Q: What is the target?

A: It is guanosine-3',5'-bis(diphosphate) 3'-pyrophosphohydrolase MESH1 from Didymodactylos carnosus, or possibly one domain of it. The site is mostly helical, a hydrophobic patch bordered by charged and polar residues.

Q: The target sequence is MLDTAALLHDTVEDTDTTMEELEQVFGSRITCIVNELTDDKSLQKHERKQLQIQNAKSLSHDAILVRLADKIYNLRDLNRVTPAGWSEERVQEYFQWSSKIAKQIMGVNDKLDAIVKDLLSKRKCDI

The starting binder, a 68-residue minibinder, is MEIFKKLKKRYKKELKKSPKYNPKQSTIFDIISAVLLVEVEENGLSEEEVIKQFKKIHKLFKKLGYID

Computed backbone of the complex, before any changes:
Amino acid sequence: MLDTAALLHDTVEDTDTTMEELEQVFGSRITCIVNELTDDKSLQKHERKQLQIQNAKSLSHDAILVRLADKIYNLRDLNRVTPAGWSEERVQEYFQWSSKIAKQIMGVNDKLDAIVKDLLSKRKCDI
Amino acid sequence: MEIFKKLKKRYKKELKKSPKYNPKQSTIFDIISAVLLVEVEENGLSEEEVIKQFKKIHKLFKKLGYID
Repeated sequence: MLDTAALLHDTVEDTDTTMEELEQVFGSRITCIVNELTDDKSLQKHERKQLQIQNAKSLSHDAILVRLADKIYNLRDLNRVTPAGWSEERVQEYFQWSSKIAKQIMGVNDKLDAIVKDLLSKRKCDI
Repeated sequence: MEIFKKLKKRYKKELKKSPKYNPKQSTIFDIISAVLLVEVEENGLSEEEVIKQFKKIHKLFKKLGYID
């Protein structure tokens, strides 16, 4: 009985157990944000990227702030050094994808808006 | 921001050392890290508190079996 239950627990644990443990460690606010921003991994990468654009306006206020902060961080890092194995075309594609998301969630935080606009306009992205 | 960036890269590198590492776990790490970045910008979290939060992520991932 106990050995069988332990094996089933290990087999079934991924999503629900992860969110329960995340909530225990970081609280419900962070867990809700993680839920909002986590992609459906059963989809292809390009589908996940398109859904991030389409769903951007539906994000909560906290999730919008987190999404913008993450974009700013990543765009600054791409300006500093091109990742190993990346072409300039791939870097530009990342900026373009990021601009489509940022356009949907602008207007929530003036400071973050100004930063992301500067990063994107310097890469000639429509913002 | 530069200290946060250095710490995030360090802790992400530690996660990648585990043979159990899963790219899905990188997504969860990136999201929690972005929450921390917002708190640093809004509430002025100290470097010590940022380190403490990254250590909590590592402990969580170890408990979940995402890393050794």

How do they meet?

A: Binder helix 2 lies across target L22, F26, I30, V34 and V66. Helix 1 sits against target Y73, and helix 3 covers the stretch from T18 to F26. All structures and binding changes here are computed predictions, with nothing measured in a lab.

Q: Each step mutates the binder and is compared with the parent, the best design so far. What does T27Q do to the strength of the complex?

A: It is predicted to strengthen it. Binder T27, on helix 2, hydrogen-bonds to target K41. The longer glutamine rests against the loop residues T38, D39 and K41 and hydrogen-bonds to D39, including its backbone. That extra reach probably explains the gain, and Q27 is kept.

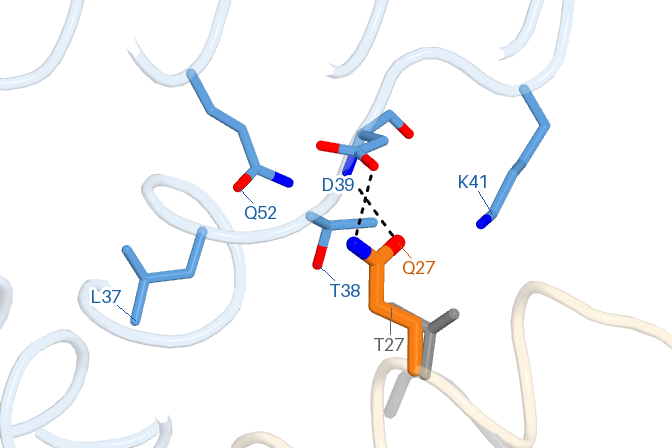
T27Q near target T38, D39 and K41, with the old side chain gray, the new one orange and target residues blue. Here and below, any dashes link polar atoms that lie close in one sampled model; a bond that most other predictions lack is treated as absent in the text.

Q: Does I31N/V38L improve the fit?

A: No, predicted binding worsens, and the parent stays. Binder I31 packs against target V34, L37 and T38. Asparagine adds hydrogen bonds to T38 and the L37 backbone, but puts a polar group in a greasy spot. Binder L38 adds target A69 to the L65 and V66 that valine touches, while binder F4 loses target Y73 and binder L37 loses A69. Either mutation could be responsible.

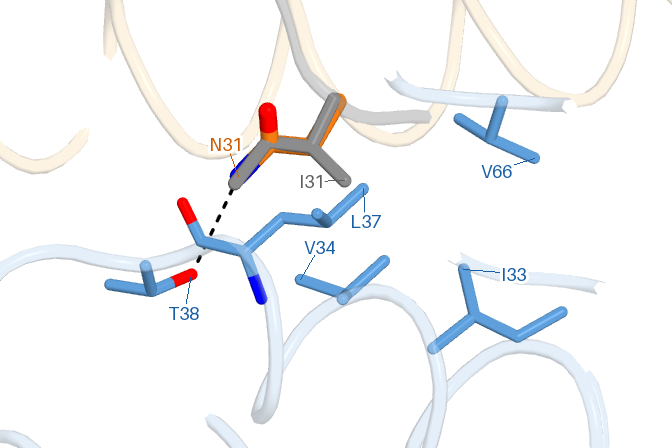
I31N among target V34, L37 and T38.

Q: A colleague thinks D30N binds more poorly than the parent. Is that so?

A: No, it is predicted to bind more strongly, and it carries forward. Both side chains only graze target D70, and binder E41 loses a backbone hydrogen bond to target K111, so the contacts do not explain it. Removing a negative charge near D70 may relieve repulsion.

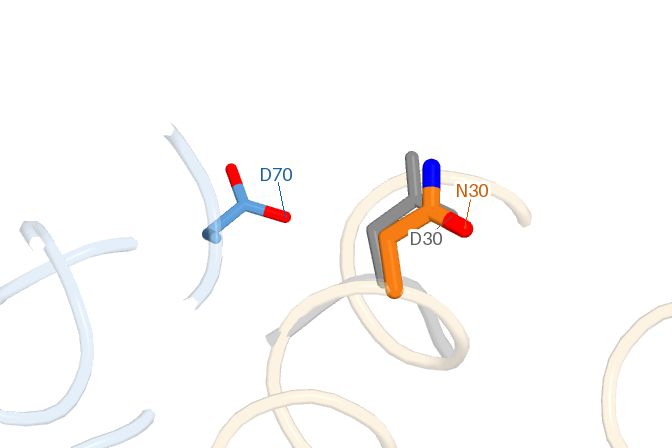
D30N beside target D70.

Q: How does N30H/V35L affect the complex?

A: It weakens it in the model, so both are dropped. Binder H30 gains a hydrogen bond to target D70, and L35 touches I33 as well as I30 and V66. But the binder shifts, and its Q27 loses its hold on target D39. The new contacts may not repay that loss.

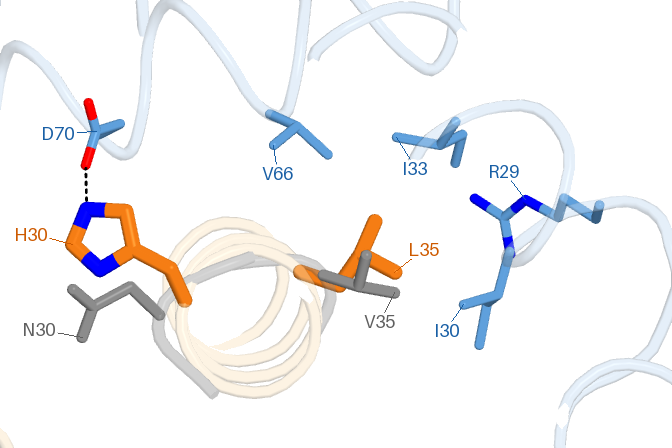
N30H and V35L with target I30, I33, V66 and D70.

Q: Is the interface a better match with M1Q/I28K/K63E?

A: No, predicted binding is far worse, with no reliable pose, and the parent stands. Binder M1 has no lasting contact, and I28 only brushes target T18. Binder K63, on helix 3, forms a salt bridge with target E21, so a glutamate there would plausibly repel, though the mutations cannot be separated.

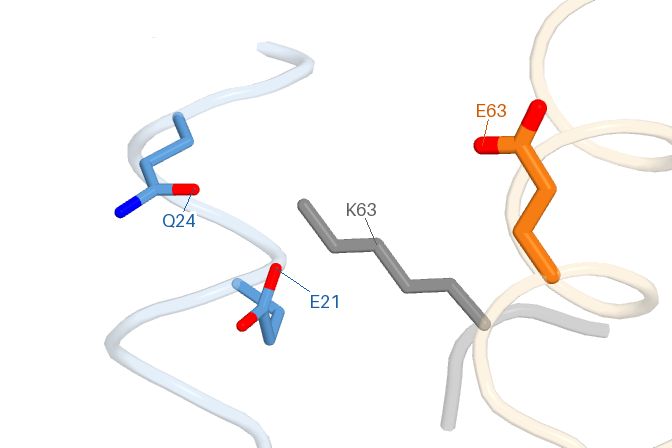
K63E near target E21 and Q24, with the variant laid onto the parent's pose.

Q: Is my colleague right to expect poorer binding from Y66F?

A: No, predicted binding is comparable, and tyrosine stays. This binder loop residue hydrogen-bonds to target T18, whereas phenylalanine, lacking the hydroxyl, simply leans on it. The bond seems dispensable.

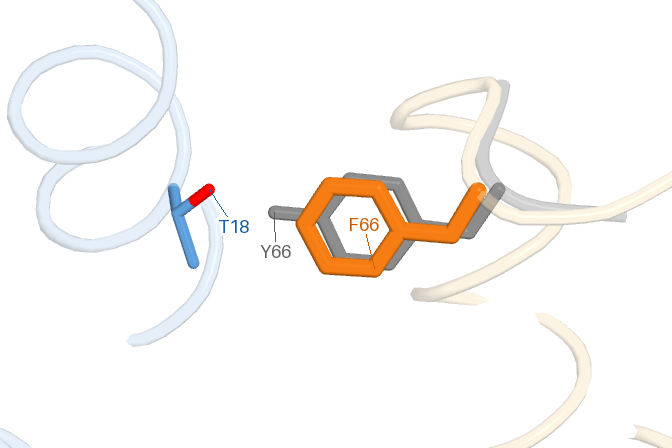
Y66F beside target T18.

Q: What happens to binding with K9Q/K24S/I57L/L60E?

A: It is predicted to fall sharply, with no dependable placement of the binder, so none is kept. In the parent, binder K9 and K24 make little or no contact, I57 touches target F26, and L60 sits against E21, L22 and V25. L60E is the likeliest suspect, since it brings a charge onto hydrophobic residues and next to another acid, but it is not tested alone.

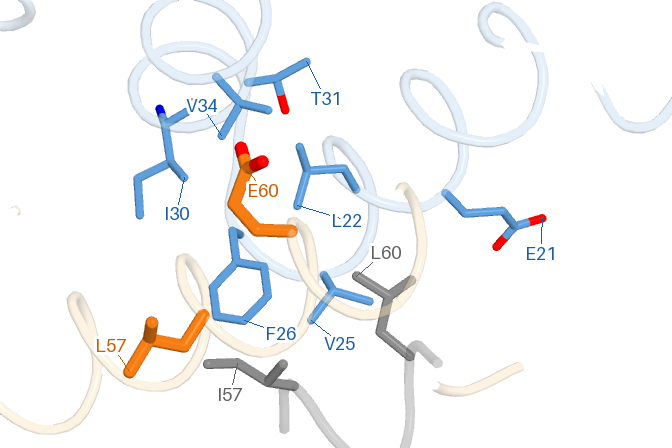
I57L and L60E near target E21, L22, V25 and F26, with the variant laid onto the parent's pose.

Q: Does P23E/V35I/L36F/I57A improve complementarity?

A: Yes, modelled binding improves, and all four pass into the parent. On binder helix 2, positions 23 and 36 start without stable contacts. Now E23 pairs with target R48, and F36 lies against target F26, which the smaller A57 hardly reaches. Binder I35 adds target I33 to I30 and V66, and binder E41 gains a salt bridge to K111. Fuller hydrophobic packing and the charge pairs may both contribute.

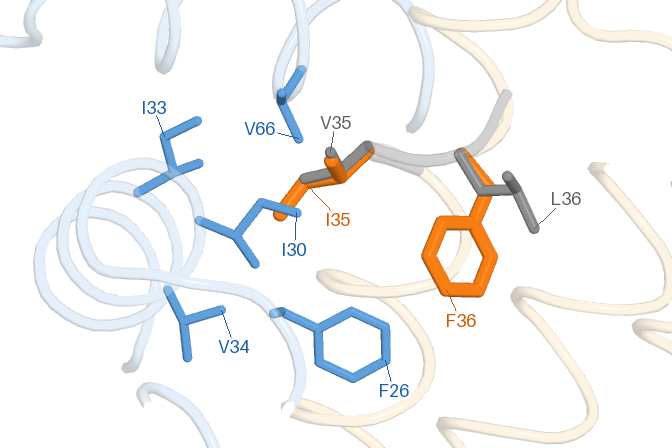
V35I and L36F against target F26, I30, I33 and V66.

Q: My colleague suspects that L37Y/E39D binds less well. Do you agree?

A: No, the prediction is stronger binding, and both are adopted. Binder L37 touches target A69 and Y73, while tyrosine retains only A69. The shorter binder D39 preserves the salt bridge to target R29, and binder F4 loses Y73. These contacts offer no clear reason for the gain.

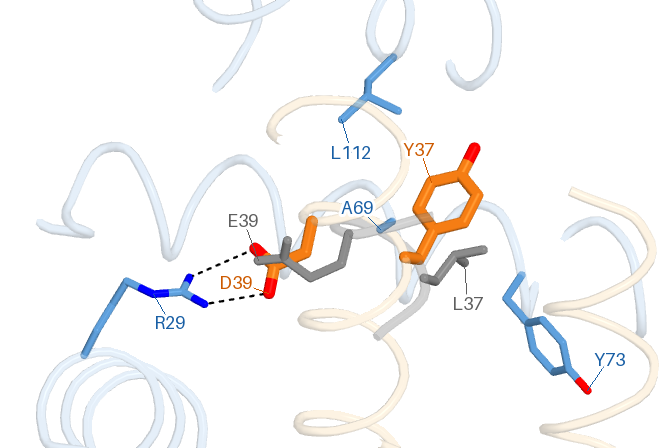
L37Y and E39D with target R29, A69 and Y73.

Q: What does E42V do to the complex?

A: It is expected to weaken it, so glutamate remains. Binder E42 hydrogen-bonds to target N109. Valine gives that up to touch L112, and farther away binder I32 loses target L22. Although binder E41 regains its backbone bond to K111, this edge appears to suit a polar side chain better.

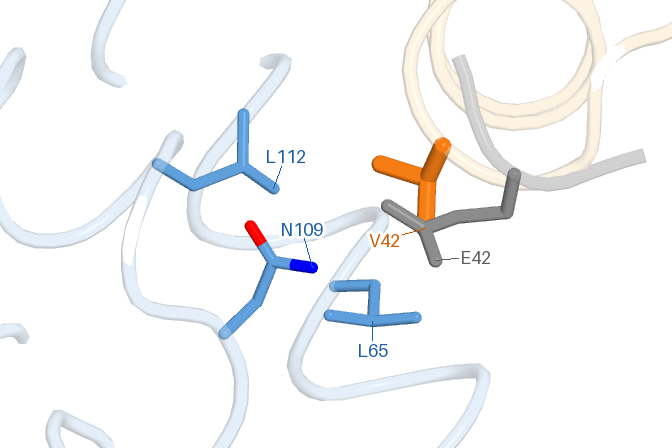
E42V near target L65, N109 and L112.

Q: Does K8Y/Q27R/F36E/A57G give a better fit?

A: No, predicted binding is much worse, the pose is uncertain, and the set is discarded. In the parent, binder K8 rests on target Y73, Q27 bonds to D39 and K41, and F36 and A57 both touch F26. Glutamate and glycine would strip hydrophobic cover from F26, and glycine tends to loosen helices, but no single cause is isolated.

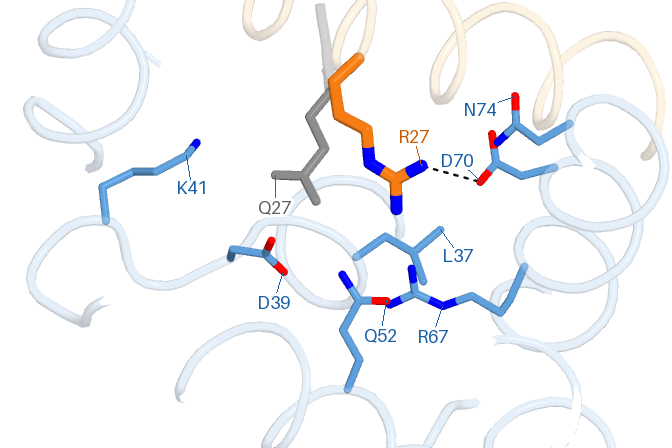
Q27R with target L37, D39, K41 and Q52.

Q: Would K24Q bind more weakly, as my colleague believes?

A: No, it comes out about level in the model, and the parent is unchanged. Lysine and glutamine both lie against target K41, so removing the positive charge seems to matter little. Binder K63 also loses its packing against target E21, with no evident net cost.

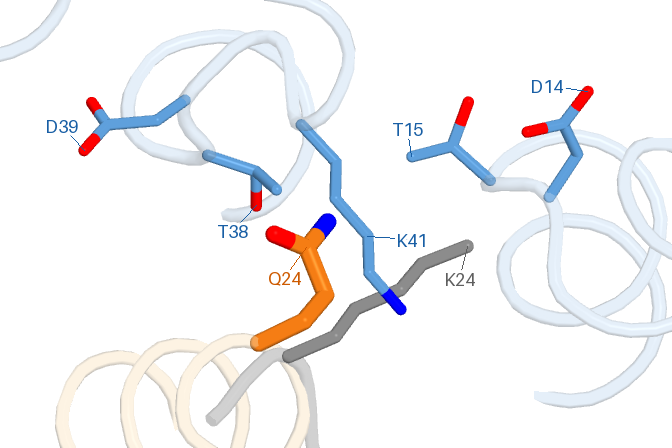
K24Q near target D14, D39 and K41.

Q: And what does K24A do to binding strength?

A: Nothing notable is predicted, so lysine stays. Even alanine touches target K41, although binder K63 and L64 lose packing with target E21 and T17. The long side chain apparently contributes little.

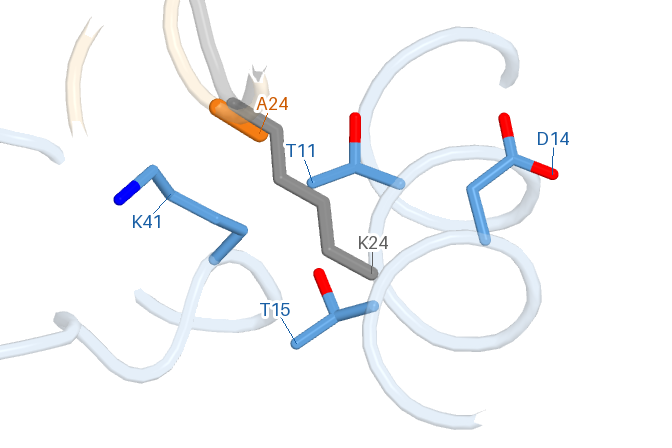
K24A near target D14, T15 and K41.

Q: Does Q27R alone improve the match?

A: No, computed binding worsens, and glutamine is retained. Arginine forms a salt bridge with target D39, but gives up glutamine's hydrogen bonds and brings a positive charge close to K41. Binder E23 also loses target R48. A neutral amide probably suits this loop because it can bond to both an acid and a base.

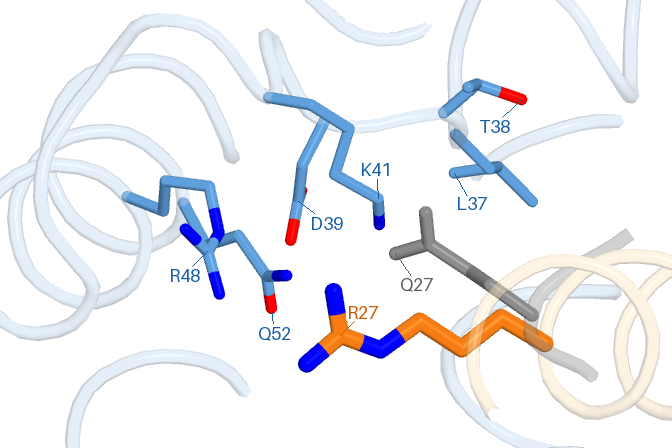
Q27R among target D39, K41 and R48.

Q: My colleague expects I31W to bind more poorly. Is that true?

A: Yes, it is predicted to be far worse, and isoleucine stays. Tryptophan keeps target V34 and L37, adds V66, R67 and D70, and hydrogen-bonds to the L37 backbone. Yet binder Q27 loses a bond to target D39, L60 loses F26, and L64 loses T17. The bulky ring probably disturbs the fit well beyond its own position.

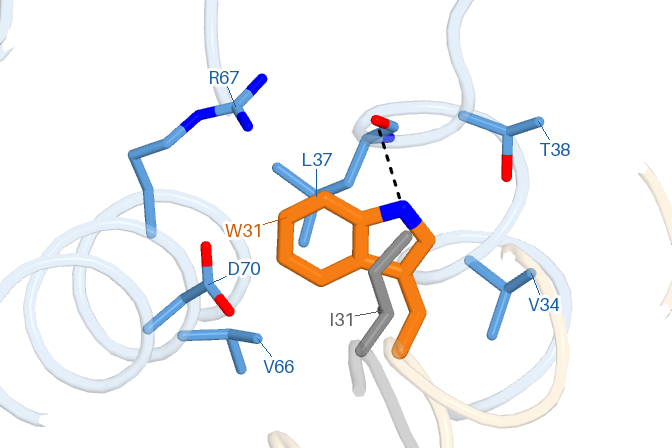
I31W among target V34, L37, V66, R67 and D70.

Q: How does K5D/K8Y/K24D change the strength of the complex?

A: It is predicted to strengthen it, and all three are kept. On binder helix 1, K5 has no persistent contact, whereas D5 touches and hydrogen-bonds to target Y73. Binder Y8 keeps lysine's packing on Y73 and adds a hydrogen bond to D77. Binder F4 returns to Y73, and K12 pairs with D77.

Binder D24 still touches target K41 and adds a salt bridge to R48, while binder E23 moves from R48 to K45. An acid at 24 offers a pairing that glutamine and alanine cannot, but the gain could equally come from helix 1.

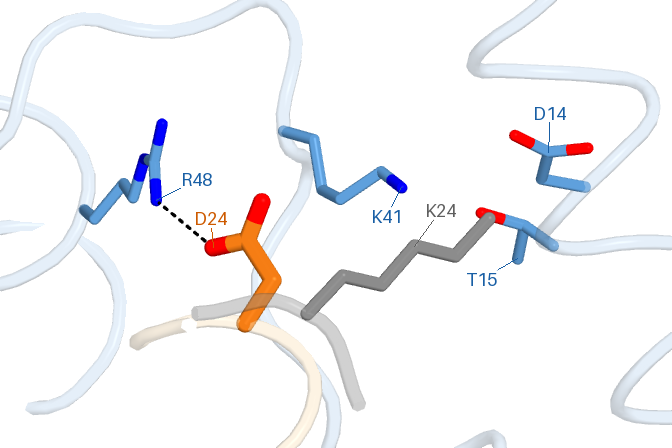
K24D near target K41 and R48.

Q: Which design is best overall?

A: That one, with a confidently modelled interface and far better predicted binding than the start. It carries K5D/K8Y/P23E/K24D/T27Q/D30N/V35I/L36F/L37Y/E39D/I57A.

Its sequence is MEIFDKLYKRYKKELKKSPKYNEDQSQIFNIISAIFYVDVEENGLSEEEVIKQFKKAHKLFKKLGYID

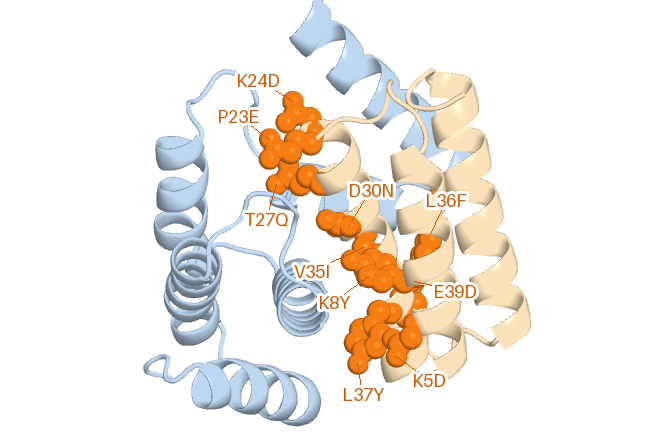
The final complex, with the target pale blue, the binder pale orange and side chains that differ from the start as orange spheres.

Q: What does this target want from a binder?

A: The predictions favor a hydrophobic center, with binder I31, I32, I35, F36, V38 and L60 covering target L22, F26, I30, I33, V34, L37, L65 and V66. Around it they favor neutral amides, with Q27 bonding to target D39 and N30 near D70. Only those two gains are traced to single mutations.

At the rim, the best model matches charges. Binder E23, D24 and D39 face target K45, R48 and R29, binder E41 and E42 face K111, and binder K12 and K63 face D77 and E21. Binder F4, D5, Y8 and Y37 gather around target Y73. Position 24 tolerates neutral replacements, and 66 can do without its hydroxyl.

The predictions disfavor tryptophan at binder position 31, arginine at 27 and valine at 42. Less certainly, since these come in groups, they warn against asparagine at 31 and acids at 36, 60 or 63. Extra contacts at one position are no assurance of better predicted binding when the rest of the interface loosens.